The target was a type II toxin-antitoxin system HicB family antitoxin from Hymenobacter, possibly a single domain of it.

Target sequence: METLTTDKYGAITGIQVITQLLCDDSGQYVAYCPALELSSYGDTEAEAHYAFEETLAFFKQDVTQRGTLNQLLLALGWQQHSALTTITYNWS

Starting nanobody, numbered sequentially along the chain: QVQLVETGGGLVQAGGSLRLSCAASGNSISRALVGWYRQAPGKQRELVAAIGGLGRTNYADSVQGRFTISRDNAKNAVYLQMNSLTPEDTAVYFCNAITIDLGEIIEFLDYWGQGTQVTVSS

Predicted starting complex, target first:
């Protein structure tokens, strides 16, 4: 089960997602996260993972700035659970 | 364990330029997403520019073409070159660094500087 947590203001505090590492037909490595529909590429496994790190940081910045996280996660099939001080999203 | 210090703010006439610096002490920010934000009195803080660990950049529409963000990893620093300044650019400018702790649970750590005042006179 993949999870994402925010504080009560919607700022992401933690993400637990599965990242698939694949080699495409051209021999390029791809890091792909189905739950967020995010992917990154590299010439090596390490480079693809590092590129995914940058992609994820920009994702967090973008959804925080736009206030779009909840709408995006629900559209991707995540289910929301709210508590007093946190919001948790699950994807399965 | 990152401390960020902004410098380079000040008073400048419209049309002028300033260069802001964000120097990090403690851990390296070479892999961090570093952003410049600004906040004018009575307004919400807004993102101005950001630079990723691999050099990808992003700019607010209002500063595109006038501001340039850059990174010097040897100095553990990020810079904002601000050209063609207008009074609408007047704000306190803050540096932010987002680092990612990669484990089974991915954690974001946000670090903020104290800010530097930029004032653009007409």
């Amino acid at each position: 089960m993949e999870t994402l947590t925010t504080d009560k203001y919607g700022a992401i505090t933690g993400i637990q997602v599965i990242t698939q590492l694949l080699c495409d037909d051209s021999g390029q490595y791809v890091a792909y996260c189905p739950a967020l529909e995010l992917s990154s590429y590299g010439d090596t496994e390490a480079e693809a993972h590092y590129a995914f790190e940058e992609t994820l940081a920009f994702f967090k910045q973008d959804v925080t700035q736009r206030g779009t996280l909840n709408q995006l996660l629900l559209a991707l099939g995540w289910q929301q659970h709210s508590a007093l001080t946190t919001i948790t999203y699950n994807w399965s | 364990q990152v401390q960020l210090v902004e410098t380079g703010g000040g008073l400048v006439q419209a049309g002028g330029s300033l260069r802001l610096s964000c120097a990090a002490s403690g851990n390296s920010i070479s892999r961090a997403l570093v952003g410049w934000y600004r906040q004018a009195p009575g307004k919400q803080r807004e993102l101005v520019a950001a630079i990723g660990g691999l050099g990808r950049t992003n700019y607010a529409d209002s500063v595109q073409g006038r501001f340039t963000i850059s990174r010097d990893n040897a100095k553990n620093a990020v810079y904002l070159q601000m050209n063609s300044l207008t009074p609408e650019d007047t704000a306190v400018y803050f540096c932010n660094a987002i680092t990612i702790d990669l484990g089974e649970i991915i954690e974001f750590l946000d670090y903020w500087g104290q800010g530097t005042q930029v004032t653009v006179s007409s």

All structures and binding effects described here came from computation rather than measurement.

The first mutant, I105->G in the binder's CDR3, was computed to be strongly unfavorable. I105 had rested against target Q16, and with glycine there was no reliable pose. Removing the side chain probably cost both packing and stiffness in the loop.

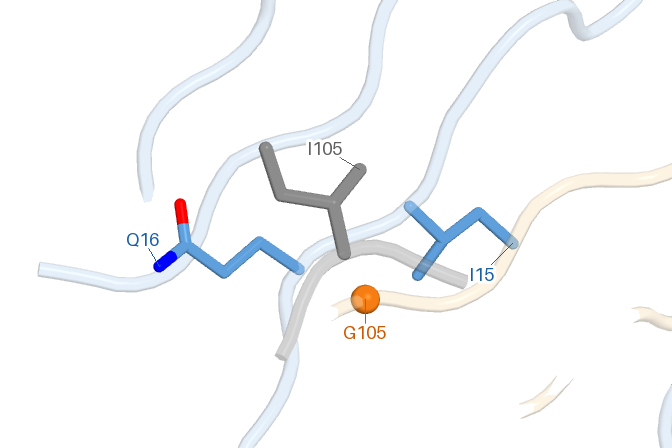
I105->G laid onto the earlier pose near target I15 and Q16, with the old side chain gray, the new one orange and target residues blue. Here and below, any dashes link polar atoms that lie close in one sampled model; the text goes by what most predictions agree on, which may be fewer bonds.

Combining A50->V, G52->F and G53->I in CDR2 put the binder far behind in the prediction. A50 had grazed target F58 and Q61, G52 had grazed target E54 and F58, and the backbone of G53 had hydrogen-bonded to target E54. No dependable pose emerged, suggesting that the added bulk did not fit, though no single edit could be blamed.

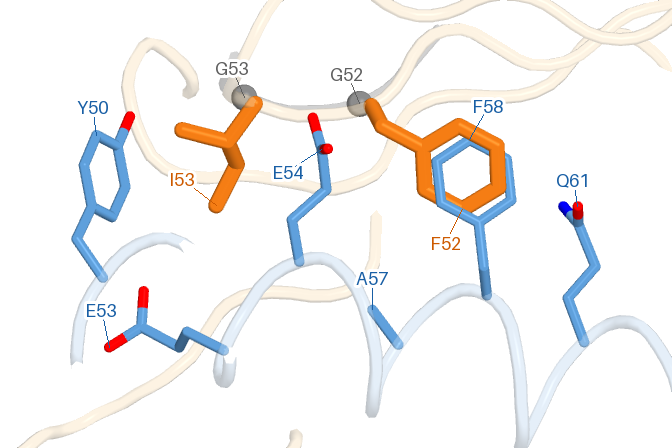
G52->F and G53->I laid onto the earlier pose near target E54, F58 and Q61.

The CDR3 edit F108->L was computed to be unfavorable. The phenylalanine had packed against target I12, I15, L56 and K60, whereas leucine reached only I15, and binder I106 also lost target L56. This largely hydrophobic patch seemed to need the breadth of the ring.

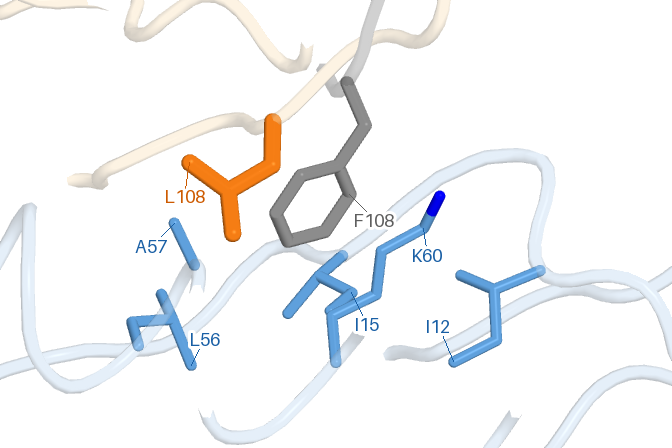
F108->L among target I12, I15, L56 and K60.

With L102->E in CDR3, the mutant came out ahead in the prediction and became the running best. Like leucine, glutamate lay against target E53, but it brought like charges together, so the local contact did not explain the gain. The loop may have settled better overall: binder F108 gained a backbone hydrogen bond to target T13 and packing on A57, and binder I105 reached target G14, although binder I106 lost its packing on target I15 and L56.

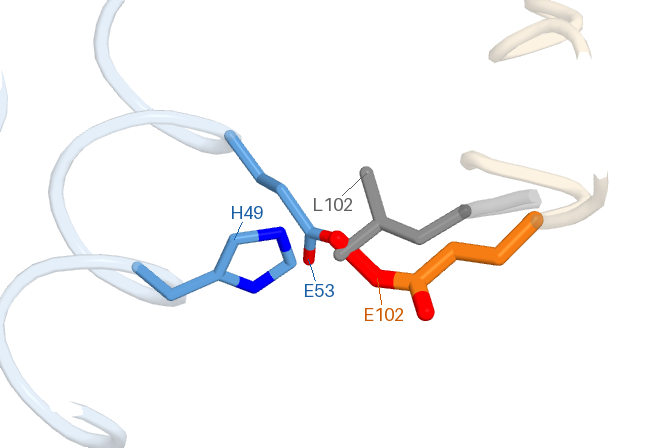
L102->E beside target H49 and E53.

G52->I, alone in CDR2, was computed to be very unfavorable. Glycine had only brushed target E54 and F58, yet isoleucine left no credible pose. A residue with little contact can still matter, here probably by letting the loop lie close to the target helix.

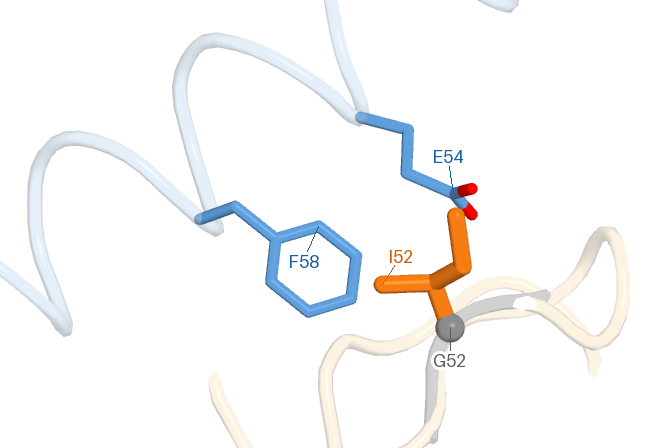
G52->I laid onto the earlier pose near target E54 and F58.

A mutant carrying G52->M in CDR2 with I98->D and E102->H in CDR3 came out far behind in the prediction. Binder I98 had packed on target K60 and binder E102 on target E53, but the mutant could not be docked with confidence. Crowding at binder position 52 was again plausible, though the other edits may have contributed.

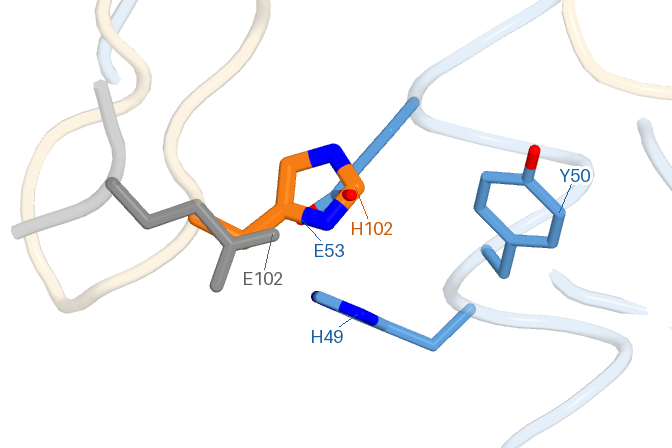
E102->H laid onto the earlier pose near target H49, Y50 and E53.

Together, N58->R in CDR2 and I100->L and I105->Y in CDR3 were computed to be favorable, and all were carried forward in the new running best. Where asparagine had skimmed target F58, arginine packed on it and formed a salt bridge with target D62. L100 kept contact with target E53 and added L56. Y105 kept target G14, traded Q16 for I15 and hydrogen-bonded to T5, as suits a ring with a polar tip. Binder I106 also regained target I15, while binder F108 exchanged packing on target A57 for T13. The credit could not be divided among the edits.

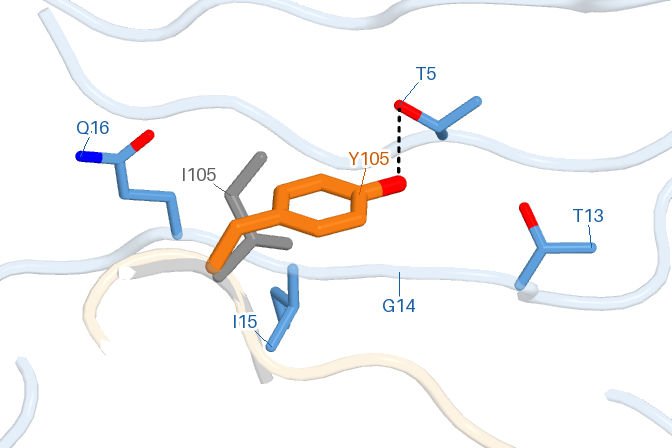
I105->Y beside target T5, G14, I15 and Q16.

The CDR3 set T99->M, E102->Y and E107->R fell behind the running best in the prediction. Binder position 99 made no lasting contact either way, position 107 stayed peripheral, and Y102 replaced a like-charge pairing with a hydrogen bond to target E53. However, binder F108 lost its backbone bond and packing with target T13, and binder Y105 slid from target I15 to Q16. Those losses may have outweighed the new bond.

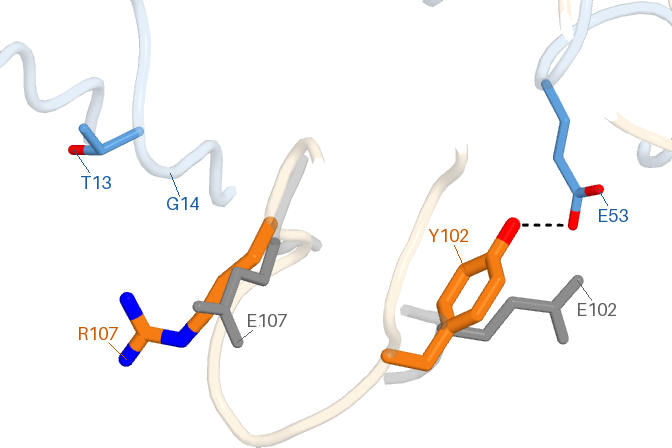
E102->Y and E107->R with target T13, G14 and E53.

For E102->T, the prediction was essentially unchanged, so glutamate stayed. Threonine still packed on target E53, without the like charge. Evidently the negative charge at this CDR3 position was neither required nor a clear burden in the model.

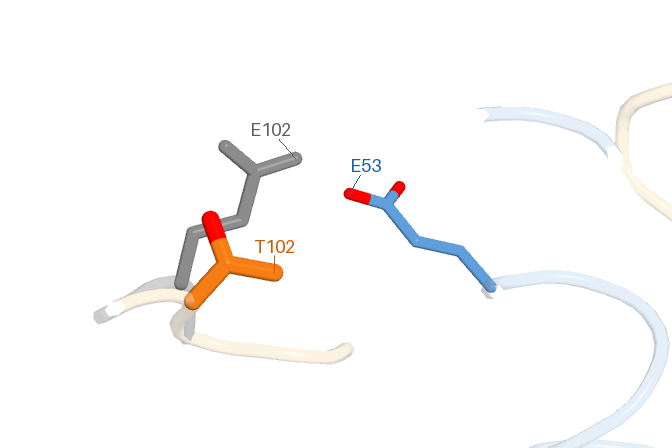
E102->T beside target E53.

R31->T and L33->F in CDR1, joined by E104->S in CDR3, were computed to be highly unfavorable. The binder took a different pose, in which T31 kept target Y50 but lacked the salt bridge to E53, and S104 lost a faint contact with target I15 and Q16. L33 had packed on target A57, F58 and Q61, while F33 sat against E53, E54 and A57, with a backbone bond to E53. The ring may have been too large for the original site, though it was not tested alone.

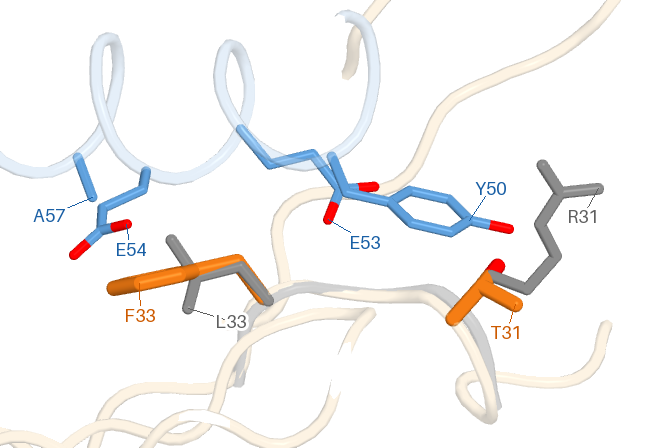
L33->F and R31->T near target Y50, E53, E54 and A57, with the old binder laid onto the new pose.

The single CDR1 edit L33->M came out far behind in the prediction. Methionine touched the same target residues, A57, F58 and Q61, while binder E102 lost its packing on target E53 and binder Y105 on target I15. These changes hardly explained so large a drop, but leucine's compact, branched shape may have fitted the helix better.

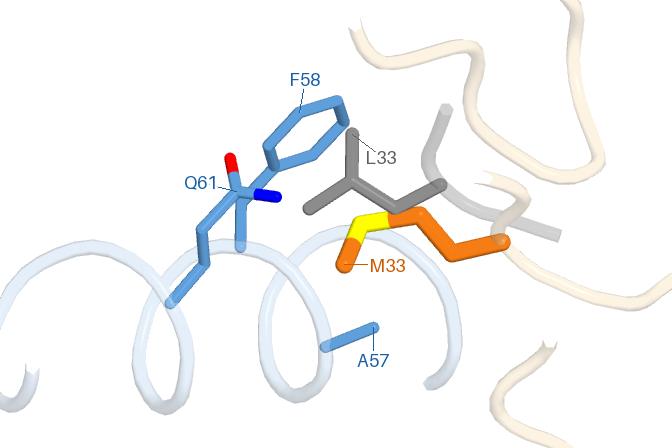
L33->M against target A57, F58 and Q61.

Making L54->Y and R58->N in CDR2 along with I98->N in CDR3 was computed to be strongly unfavorable. Y54 kept target A51 and E54, including the backbone bond, but lost Y50. N58 lacked the salt bridge to target D62, and N98 only grazed target K60, where isoleucine had packed. Binder I106 and F108 also lost packing on target I15 and T13, respectively, so the damage was probably shared.

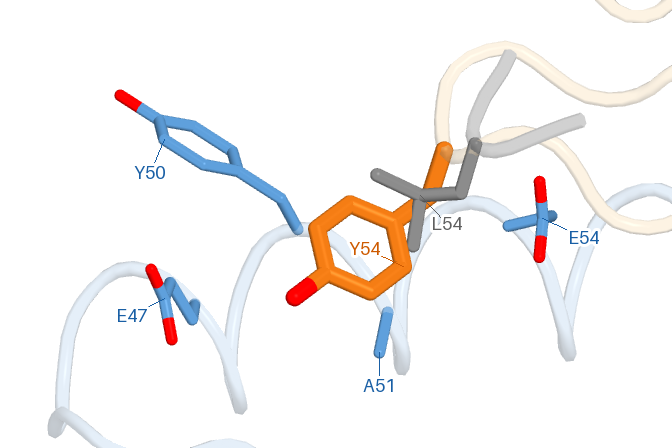
L54->Y near target Y50, A51 and E54.

I106->H in CDR3 came out behind in the prediction. The backbone hydrogen bond to target I15 survived, but the side chain left I15 for target E53 and L56, and binder E102 lost contact with E53. A polar ring seemed a poorer match than isoleucine for this partly hydrophobic spot.

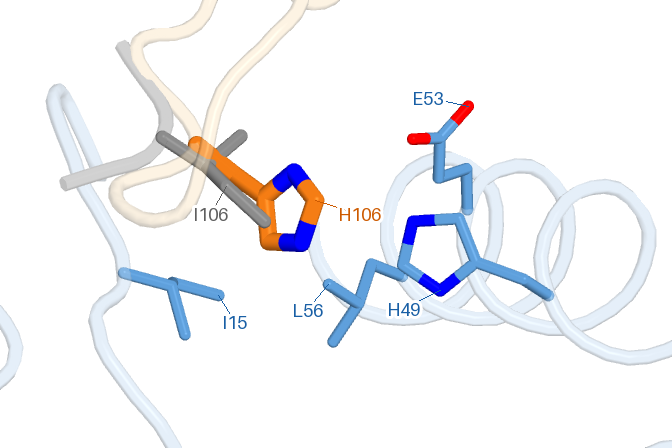
I106->H among target I15, E53 and L56.

The prediction put R56->K and R58->W in CDR2, plus F108->H in CDR3, far behind the running best. In a changed pose, K56 retained the salt bridge to target E54 but lost packing on F58, while W58 kept target F58 without the bridge to D62. H108 abandoned the patch around target I12 and I15 for V17, T19, F52 and E53. Losing the hydrophobic anchor was a likely contributor, consistent with the leucine result there.

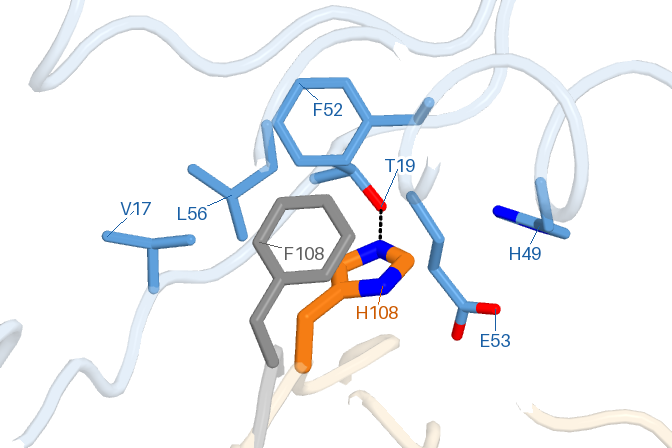
F108->H near target V17, T19, F52 and E53, with the old binder laid onto the new pose.

E104->Y, Y105->N and D110->Q, all in CDR3, were computed to be very unfavorable. Y104 found target H49, but N105 held none of tyrosine's contacts, and neutral Q110 lost the salt bridge to target K60. The pose shifted, adding hydrogen bonds from CDR1 and the framework while pulling binder L33 off target Q61 and binder I98 off target K60. The new bonds apparently could not replace the CDR3 grip.

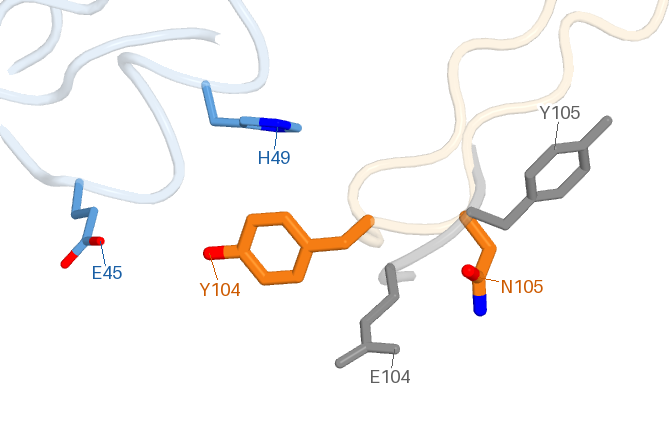
Y105->N and E104->Y near target E45 and H49, with the old binder laid onto the new pose.

A mutant with S30->Q in CDR1 and R56->H and R58->V in CDR2 came out level in the prediction and was not kept. Q30 brushed target Y50, H56 swapped the salt bridge with target E54 for a hydrogen bond, and V58 gave up target D62. Both CDR2 residues still packed on target F58, and framework Y37 gained a hydrogen bond to target Q61. In this combination, the salt bridges appeared replaceable.

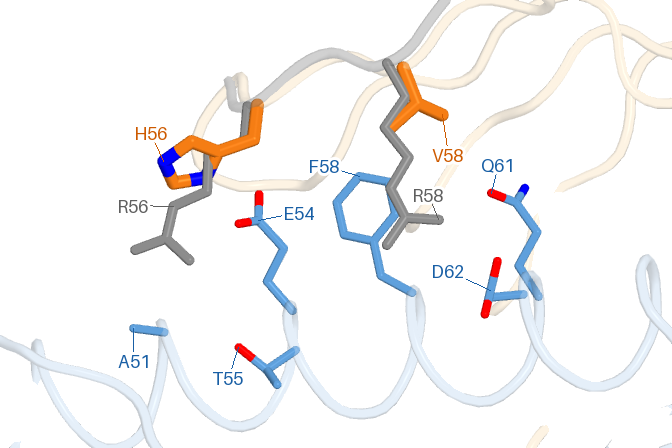
R56->H and R58->V near target E54, F58 and D62.

I106->G was computed to be unfavorable. As with histidine at this CDR3 position, the backbone bond to target I15 remained while the packing on it disappeared. Binder E102 also lost packing on target E53, and binder Y105 on target G14, suggesting that isoleucine helped hold the loop in place.

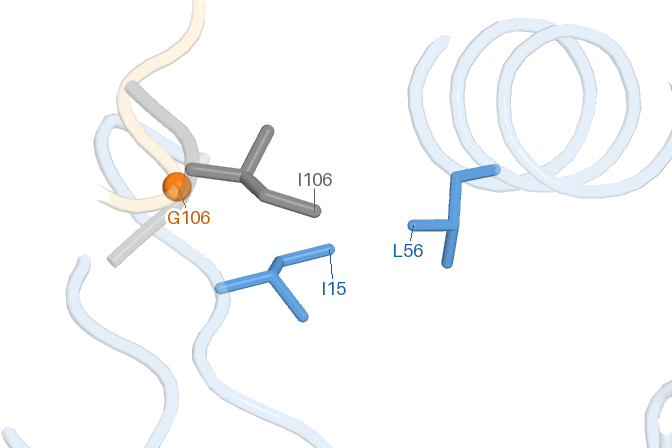
I106->G near target I15 and L56.

With E102->N, the binder came out behind in the prediction. Asparagine only skimmed target E53, where glutamate and threonine had packed, and binder I106 lost its packing on target I15. Because leucine had also packed on E53 yet trailed glutamate, that contact alone could not account for the preferences at this CDR3 position.

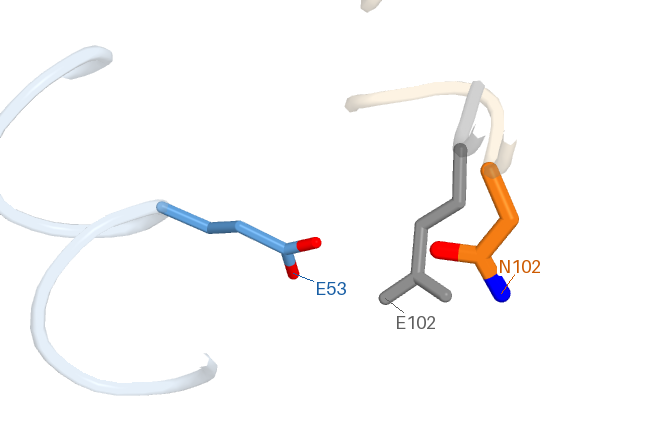
E102->N beside target E53.

The CDR1 charge reversal R31->E was computed to be about neutral, and arginine was retained. Glutamate lost both the packing on target Y50 and the salt bridge to target E53. Those contacts evidently added little in the model, perhaps because they were exposed to solvent.

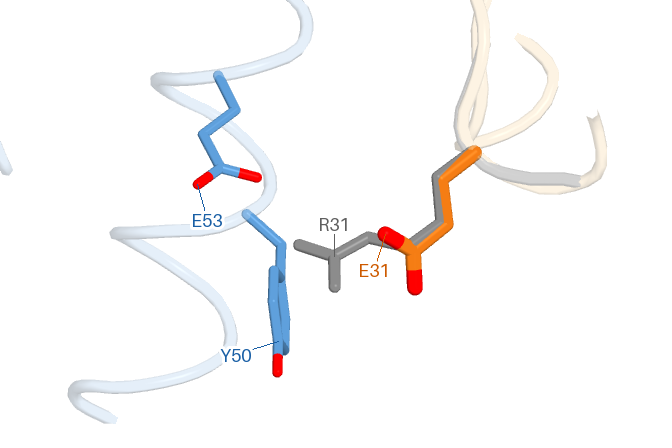
R31->E near target Y50 and E53.

The overall best design carried N58->R, I100->L, L102->E and I105->Y. It came out ahead of the start in the prediction, with a confidently modelled interface.

Final sequence: QVQLVETGGGLVQAGGSLRLSCAASGNSISRALVGWYRQAPGKQRELVAAIGGLGRTRYADSVQGRFTISRDNAKNAVYLQMNSLTPEDTAVYFCNAITLDEGEYIEFLDYWGQGTQVTVSS

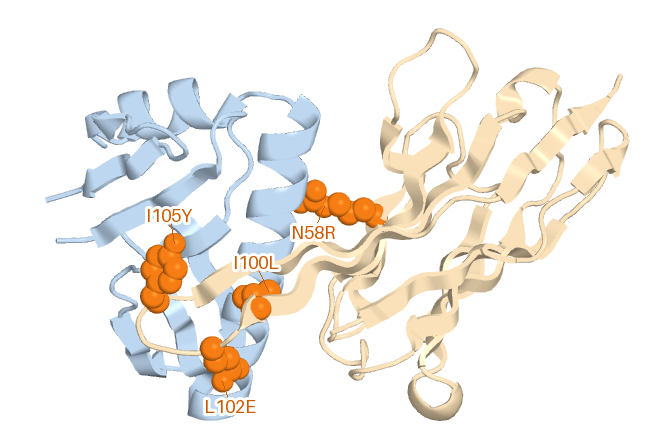
The final complex, with the target pale blue, the binder pale orange and side chains that differ from the start as orange spheres.

The predictions favored a binder that paired its CDR3 backbone with the target strand at T13 and I15 while covering the neighboring helix. In CDR3, they favored a broad hydrophobic ring at 108 and isoleucine at 106. The best design also had tyrosine at 105, leucine at 100, and I98 and D110 against target K60, although these were not isolated. Binder position 102 did best with glutamate or threonine. Along the helix, the predictions favored leucine at binder position 33 and glycine at 52, with binder G53 and L54 offering backbone bonds to target E54.

Salt bridges from binder positions 31, 56 and 58 looked negotiable. The changes to avoid, by these predictions, were bulk at binder position 52, methionine at 33, glycine at 105 or 106, histidine at 106, asparagine at 102, and a smaller or more polar side chain at 108.